# A helical minibinder against a bacterial UPF0102 protein

The site on the bacterial UPF0102 protein SAMN05660649_01590 poses a problem of mixed chemistry. Nonpolar side chains on its strands and loops lie among lysines, arginines, acidic residues and exposed backbone. A binder has to cover the greasy parts while leaving the polar groups either a partner or access to water. The binding effects and structures described here come from model predictions, and none is an experimental finding.

Target sequence: MSQQRRSLGIQGEDIAAQYLQKKGLVILERNFRCRLGEIDIIARDGDCLVFIEVKTRSSDRFGLAQDSITRQKIYKVRRLAQAYLAQRSFSGLNVRFDVVAVNSAREIKVTHIENAF

Starting minibinder, 94 residues: DPITEEDTEILRNLIRYILRFVLREFSKNQVEHSVRQLKDDEDAFKYLVVQVEILQDDFSEEELERYGELIVKFKENGKLHSLLMEVLEEEINQ

Computed backbone of the complex, before any changes:
């Protein structure tokens, strides 16, 4: 289970990145980590800097919650975003926190949820 | 296996709770834009699962199990997206 989930997560992240690029977003970072936390994708959508968590599932079942996006994760990601902006002197950009949900159970289906958190 | 009135009221109340939480963080226009982009039951399913996971500490384990069952049940019956849009309309037009 753990090995399968990590492998599925890598595939799901690649799918999400390709999907976002096709929508016109410019990928800036993947698997960004710092002392405040980590985020799967950082991208630019025009004048908006977008912090994206990728949620991957190989099942239609509810309750596979080990990779859940919790309130605690959200607060860490928001703090990470503030540090990222400060370190790179991005001024005048709006910030958005999105989820890209990838389901590969029967066919690959991608759902982009803007302003998810 | 048919959808009951009790099922509908439980899930409607969950969706209302979720949308009210989201509306505290975002404007009505932002919420409407984000939710109206969801095109079918699969999109609605993924959206609601993400939101329940974000809010999971607000619910008991029993409630989470029940909500999961109902979300799947409505998706499988082709009624999840329509219920989400119905509640969105109610909350946006308050």
């Amino acid at each position: 289970m753990s090995q399968q989930r990590r492998s599925l997560g890598i595939q799901g992240e690649d799918i999400a990145a390709q999907y976002l690029q096709k929508k016109g977003l410019v990928i800036l970072e993947r698997n960004f980590r710092c002392r405040l936390g980590e985020i799967d994708i950082i991208a630019r959508d025009g004048d908006c800097l977008v912090f994206i968590e990728v949620k991957t599932r190989s099942s239609d079942r509810f309750g596979l919650a080990q990779d859940s996006i919790t309130r605690q994760k959200i607060y860490k990601v928001r703090r990470l975003a503030q540090a990222y902006l400060a370190q790179r002197s991005f001024s005048g950009l709006n910030v958005r926190f999105d989820v890209v949900a990838v389901n590969s159970a029967r066919e690959i289906k991608v759902t982009h949820i803007e302003n998810a958190f | 296996d048919p959808i009951t009135e009790e099922d509908t009221e439980i899930l409607r109340n969950l969706i209302r709770y979720i949308l009210r939480f989201v509306l505290r963080e975002f404007s009505k226009n932002q919420v409407e834009h984000s939710v109206r982009q969801l095109k079918d039951d699969e999109d609605a399913f993924k959206y609601l699962v993400v939101q329940v996971e974000i809010l999971q500490d607000d619910f008991s384990e029993e409630e989470l199990e029940r909500y999961g069952e109902l979300i799947v049940k409505f998706k499988e019956n082709g009624k999840l997206h329509s219920l989400l849009m119905e509640v969105l309309e109610e909350e946006i037009n308050q």

The binder meets the site mainly through helix 3, with smaller contributions from helices 1, 2 and 4 and a loop. Each mutant is made from the parent sequence, meaning the best design so far, and is compared with it. Swaps are always in the binder.

## Helix 3 and the surface beneath it

D58->T removes a negative charge from helix 3, where the aspartate forms a salt bridge with target R71. The predicted effect is neutral, and the parent sequence stays. T58 only grazes R71, and binder I54 loses its backbone hydrogen bond to target I69, but the neighboring binder residue D57 picks up a salt bridge with R71. One carboxylate may be standing in for the other.

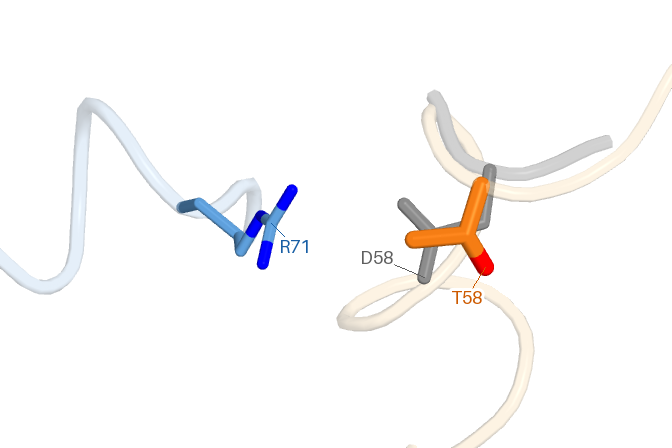
D58->T beside target R71, with the old side chain in gray, the new one in orange and the target in blue. In every panel, a dashed line is a polar contact in that particular model; the text follows the consensus of the predictions, so the two can differ.

V52->R puts a long, positively charged side chain in place of a valine that lightly touches target F62. This mutant is expected to be a much weaker binder and is dropped. It cannot be placed reliably on the target, so its contacts are unknown. Arginine may be too bulky here, or its charge may be unwelcome near a target loop that already carries R61.

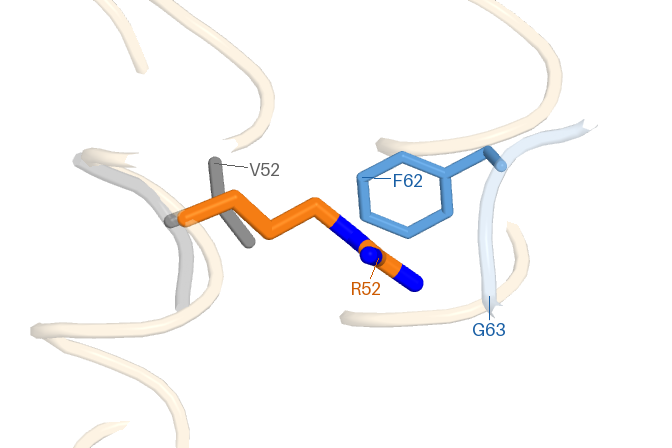
V52->R laid onto the pose of the parent sequence, near target F62 and G63.

K46->W/L55->D changes two positions in helix 3. K46 lies against target A101 and T111 and hydrogen-bonds to the backbone of target K109, while L55 makes marginal contact with target R71. The predicted effect is strongly negative, and neither swap is kept. No dependable binding arrangement emerges. Tryptophan could crowd the target strands, and aspartate could destabilize the helix, but the pair does not reveal which swap is responsible.

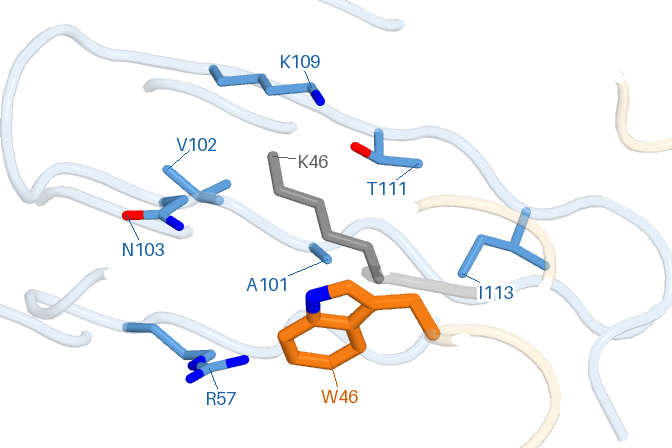
K46->W among target residues including A101, N103, K109 and T111.

Y47->V trades an aromatic ring that rests on target I113 for a small, branched side chain. A much weaker binder is expected, so tyrosine stays. The modelled complex is too uncertain to read contacts from. Valine has less reach across a nonpolar surface, and its branching next to the backbone suits helices poorly, either of which could contribute.

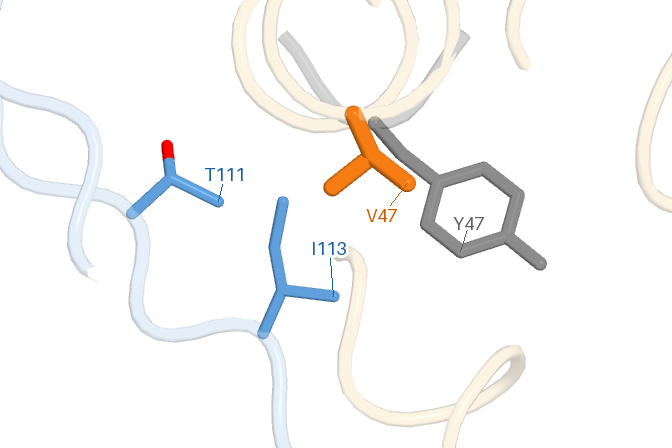
Y47->V laid onto the pose of the parent sequence, beside target T111 and I113.

## Beside target R57 and F62

V49->E introduces a carboxylate where valine leans on target F62. The predicted effect is large and positive, and this mutant becomes the parent sequence. E49 keeps the F62 contact while adding a salt bridge to target R57 and a hydrogen bond to the backbone of target G63. Glutamate probably suits this spot because its carbon stem can lie against the ring while its charged tip reaches polar partners.

Contacts also shift elsewhere. Binder D43 pairs with target K109, binder E53 hydrogen-bonds to the backbone of target I69, and binder I71 settles against target F62. Binder K46 gives up its hydrogen bond to the target K109 backbone.

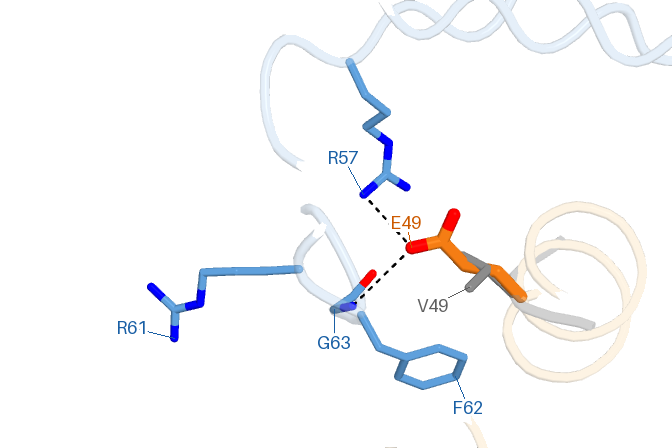
V49->E with target R57, R61, F62 and G63.

E49->Y puts an aromatic side chain in place of the glutamate that now engages target R57, F62 and G63. The mutant is expected to bind far more weakly and is set aside. Its position on the target is unresolved. Tyrosine could in principle stack with F62, but it is bulky and cannot form a salt bridge, and either feature may account for the loss.

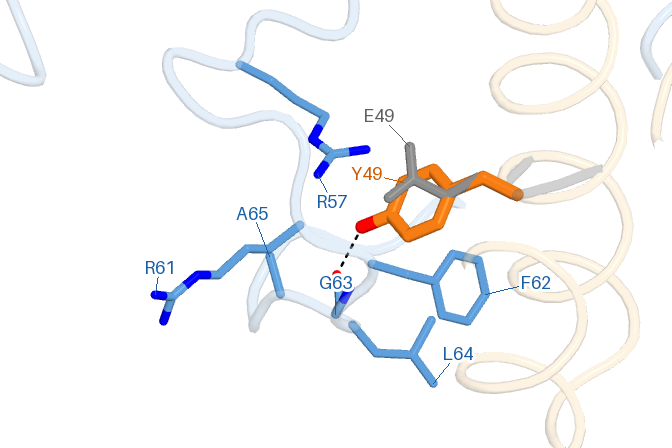
E49->Y beside target R57 and the stretch from R61 to A65.

E49->T replaces the same glutamate, with its links to target R57, F62 and G63, by a short polar residue. Here the predicted effect is strongly negative, and E49 is retained. There is no trustworthy pose to inspect. With valine, tyrosine and threonine all falling well behind glutamate, the position appears to need negative charge, flexible reach or both.

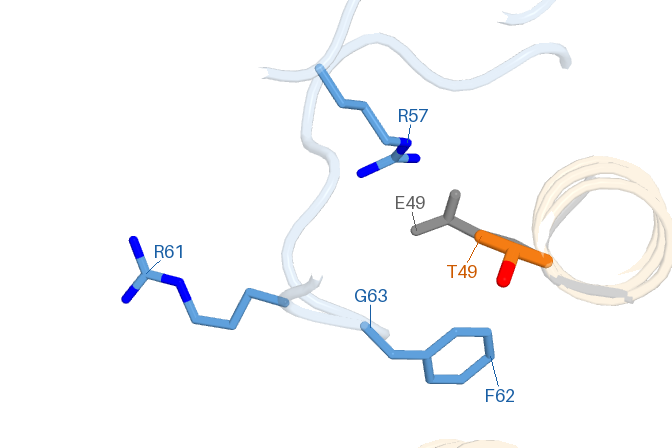
E49->T with target R57, R61, F62 and G63.

## Helices 1 and 2 and the polar contacts

V22->Q/E25->Q places two amides on helix 1. V22 has no consistent target contact, and E25, which pairs with target R78 in the starting design, only brushes it in the current parent sequence. The double mutant is expected to be a much stronger binder, and both swaps are carried forward.

Q25 hydrogen-bonds to R78, Q22 just reaches target N115 and A116, and binder Q37 now lies against target E114. Glutamine can both donate and accept hydrogen bonds, which may suit this polar edge. The new contacts are modest for so large a change, however, and neither swap can be credited alone.

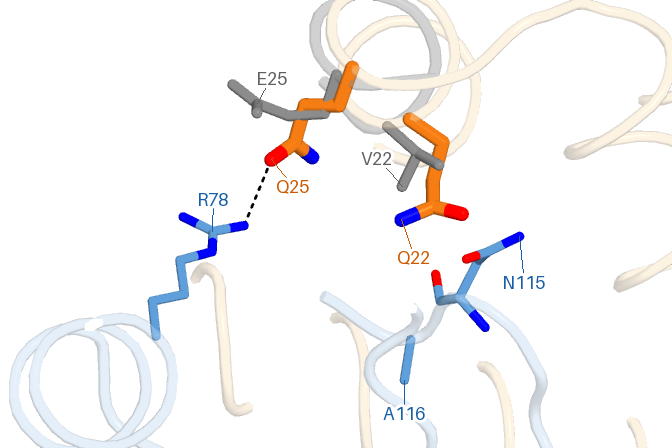
V22->Q/E25->Q with target R78, N115 and A116.

S34->H/E53->L alters helices 2 and 3 together. S34 sits against target E114. E53 forms salt bridges with target K55 and R57, touches target L64 and S68, and hydrogen-bonds to the backbone of target I69. The pair has a large negative predicted effect and is discarded. No clear binding pose is obtained. Leucine cannot supply any of the glutamate's polar interactions, which makes it a plausible cause, although the larger histidine may also interfere.

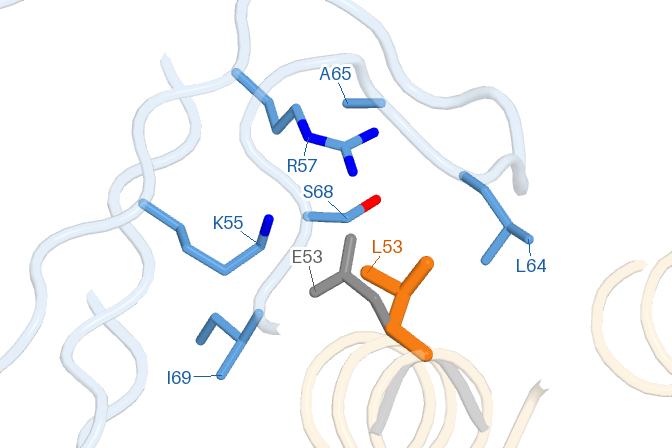
E53->L laid onto the pose of the parent sequence, with target residues including K55, R57, S68 and I69.

## Along the target strands

Y47->A cuts the side chain covering target I113 down to a methyl group. The predicted effect is negative, so the parent sequence keeps Y47. Alanine still contacts I113, but binder Q37 loses both its hydrogen bond and its packing with target E114. Together with the valine mutant, this suggests that the ring provides coverage, or support for neighboring contacts, that small residues lack. Alanine's milder penalty could reflect its better fit to a helix, though the two mutants have different parent sequences.

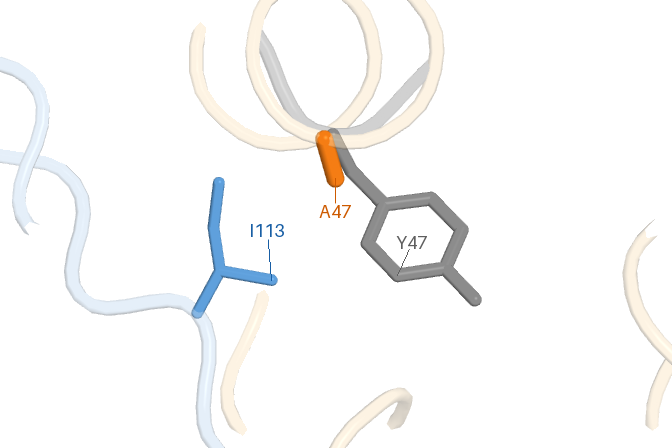
Y47->A beside target I113.

K46->A shortens a lysine that currently lies across target A101, N103 and T111. This mutant is expected to be a stronger binder and takes over as the parent sequence. A46 retains only the T111 contact, so added contacts do not explain the gain. Alanine may help by stabilizing the helix, relieving crowding or removing positive charge near target R57 and K109. A preference for a small residue would also fit the earlier mutant containing W46, although that one carries a second swap.

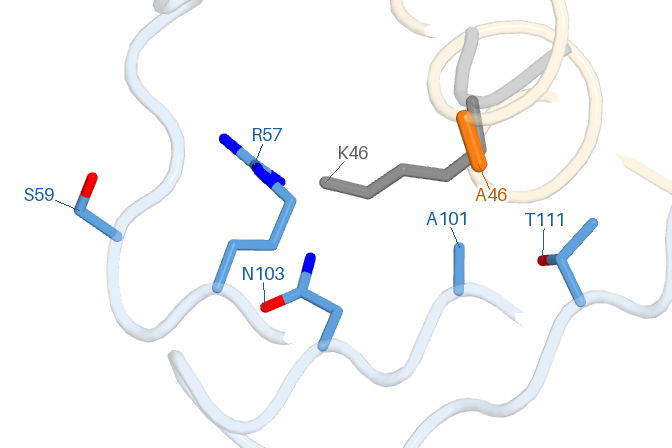
K46->A with target R57, S59, A101, N103 and T111.

## Around the target's C-terminal loop

S34->F puts a large nonpolar ring where serine hydrogen-bonds to the backbone of target E114. A weaker binder is expected, and serine stays. F34 rests on target N115 instead, and the hydrogen bond is gone. The new packing apparently does not repay the loss of a small polar group that can approach the backbone closely.

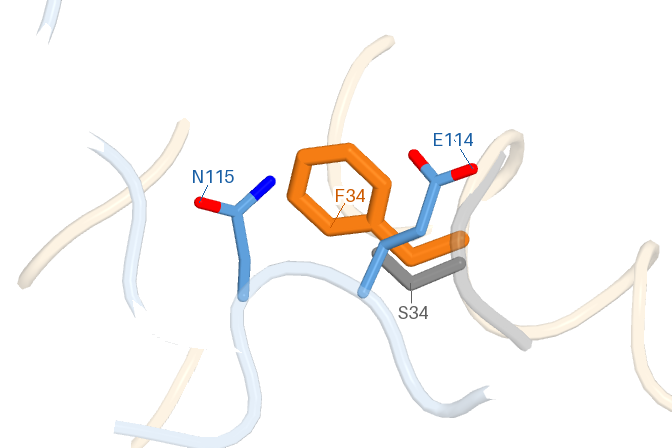
S34->F beside target E114 and N115.

F21->D/F26->L replaces two phenylalanines. F21, in helix 1, skims target R71, while F26, in the following loop, lies on target N115. Predicted binding is about the same, and the pair is not adopted. D21 forms a salt bridge with R71, L26 contacts target N115 and F117, and binder Q30 also meets N115. These additions bring no evident benefit, perhaps because the salt bridge competes with water or because the two swaps offset each other.

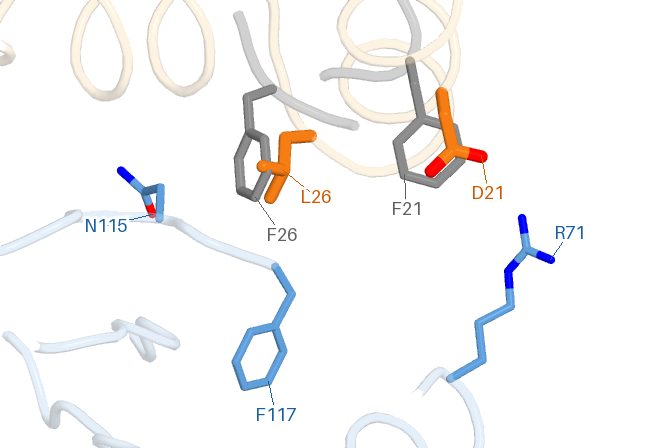
F21->D/F26->L with target R71, N115 and F117.

## Nonpolar contacts of helix 3

F45->I exchanges a ring that lies against target R57 and F62 for a branched aliphatic side chain. The predicted effect is negligible, leaving the parent sequence as it is. I45 has only a glancing contact with F62, while binder I54 gains a backbone hydrogen bond with target R71. Either the ring contributes little, or the adjustment farther along the helix compensates for it.

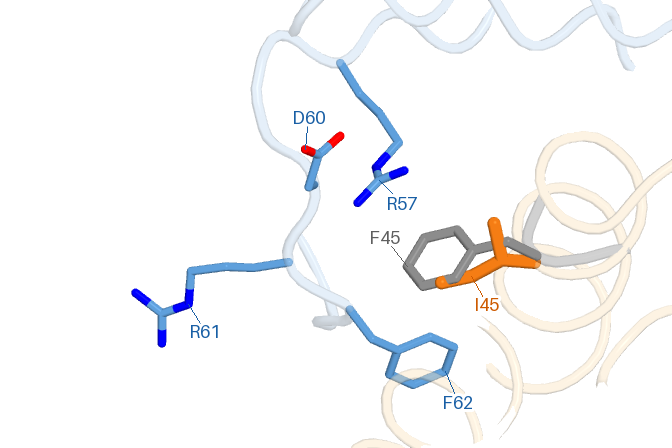
F45->I with target R57, D60, R61 and F62.

I54->V/D58->L trims an isoleucine nestled against target I69 and I74 and removes the aspartate paired with target R71. The mutant is expected to be neither a stronger nor a weaker binder and is not carried forward. V54 contacts target I74 and F117, whereas L58 finds no lasting partner. Binder Q22 and Q56 gain hydrogen bonds to the backbones of target N115 and I69, respectively, and binder S34 loses its bond to target E114. Valine seems able to preserve enough nonpolar contact in this pairing, and, as with T58, the charge at position 58 looks dispensable.

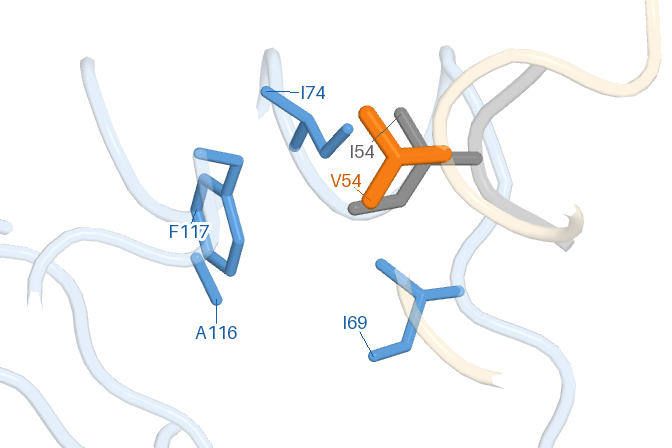
I54->V with target I69, I74, A116 and F117.

Y47->F removes just the hydroxyl from the ring resting on target I113. No appreciable change in binding is predicted, and Y47 remains. F47 makes the same contact with I113. Set beside the losses with valine and alanine, this points to the aromatic ring as the useful part of the tyrosine.

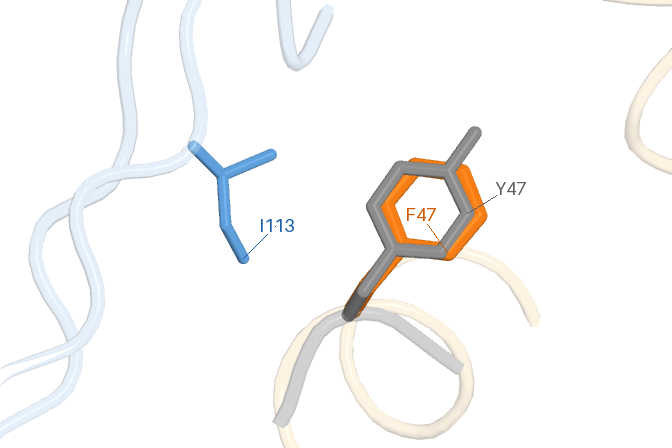
Y47->F beside target I113.

## The edge of helix 2

H33->N substitutes a small amide for a histidine that hardly reaches target E114. The predicted effect is neutral, and the parent sequence is unchanged. N33 makes no persistent contact with the target, so this position probably lies too far toward the rim for the swap to matter.

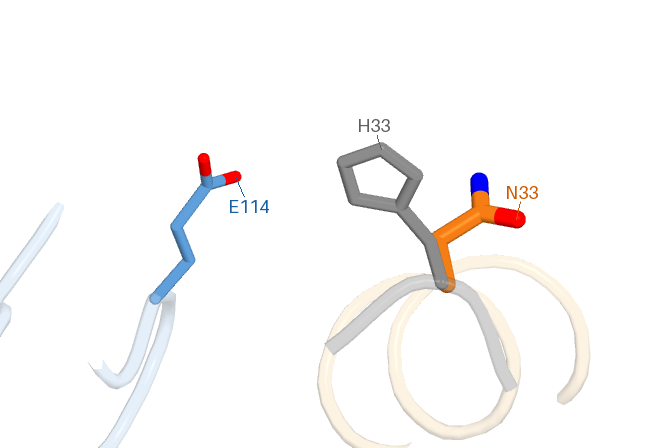
H33->N beside target E114.

## The interface as a whole

The best design overall carries V22->Q/E25->Q/K46->A/V49->E. It is expected to be a much stronger binder than the starting design, and its interface is modelled with confidence.

Final sequence: DPITEEDTEILRNLIRYILRFQLRQFSKNQVEHSVRQLKDDEDAFAYLEVQVEILQDDFSEEELERYGELIVKFKENGKLHSLLMEVLEEEINQ

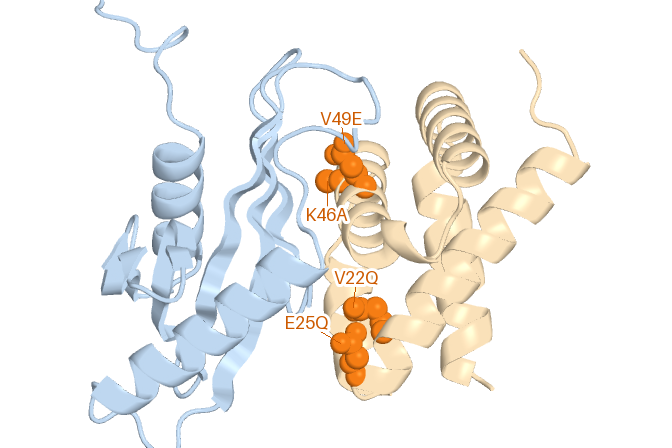
The final complex, with the target in pale blue, the binder in pale orange and the side chains that differ from the start as orange spheres.

The predictions favor a helix that brings carboxylates to the target's basic residues and nonpolar side chains to the patches between them. The clearest preference is for glutamate at binder position 49, where it reaches target R57 and the G63 backbone while lying against F62. Binder E53, facing target K55 and the I69 backbone, also looks worth preserving, although it is changed only as part of a pair. Position 47 favors an aromatic ring over target I113, and position 46 favors alanine over lysine beside target T111. Binder D43, V50 and Q51 add contacts with target K109 and T111, V99 and I113, and the A116 backbone, respectively, but no mutant tests them.

Away from helix 3, the predictions favor serine over phenylalanine at binder position 34, next to the target E114 backbone, and glutamines at 22 and 25 taken together. They tolerate the swaps tried at 33, 45 and 58, as well as the paired changes involving 21, 26 and 54. They disfavor arginine at 52, small side chains at 47, the uncharged residues tried at 49, and the combinations K46->W/L55->D and S34->H/E53->L.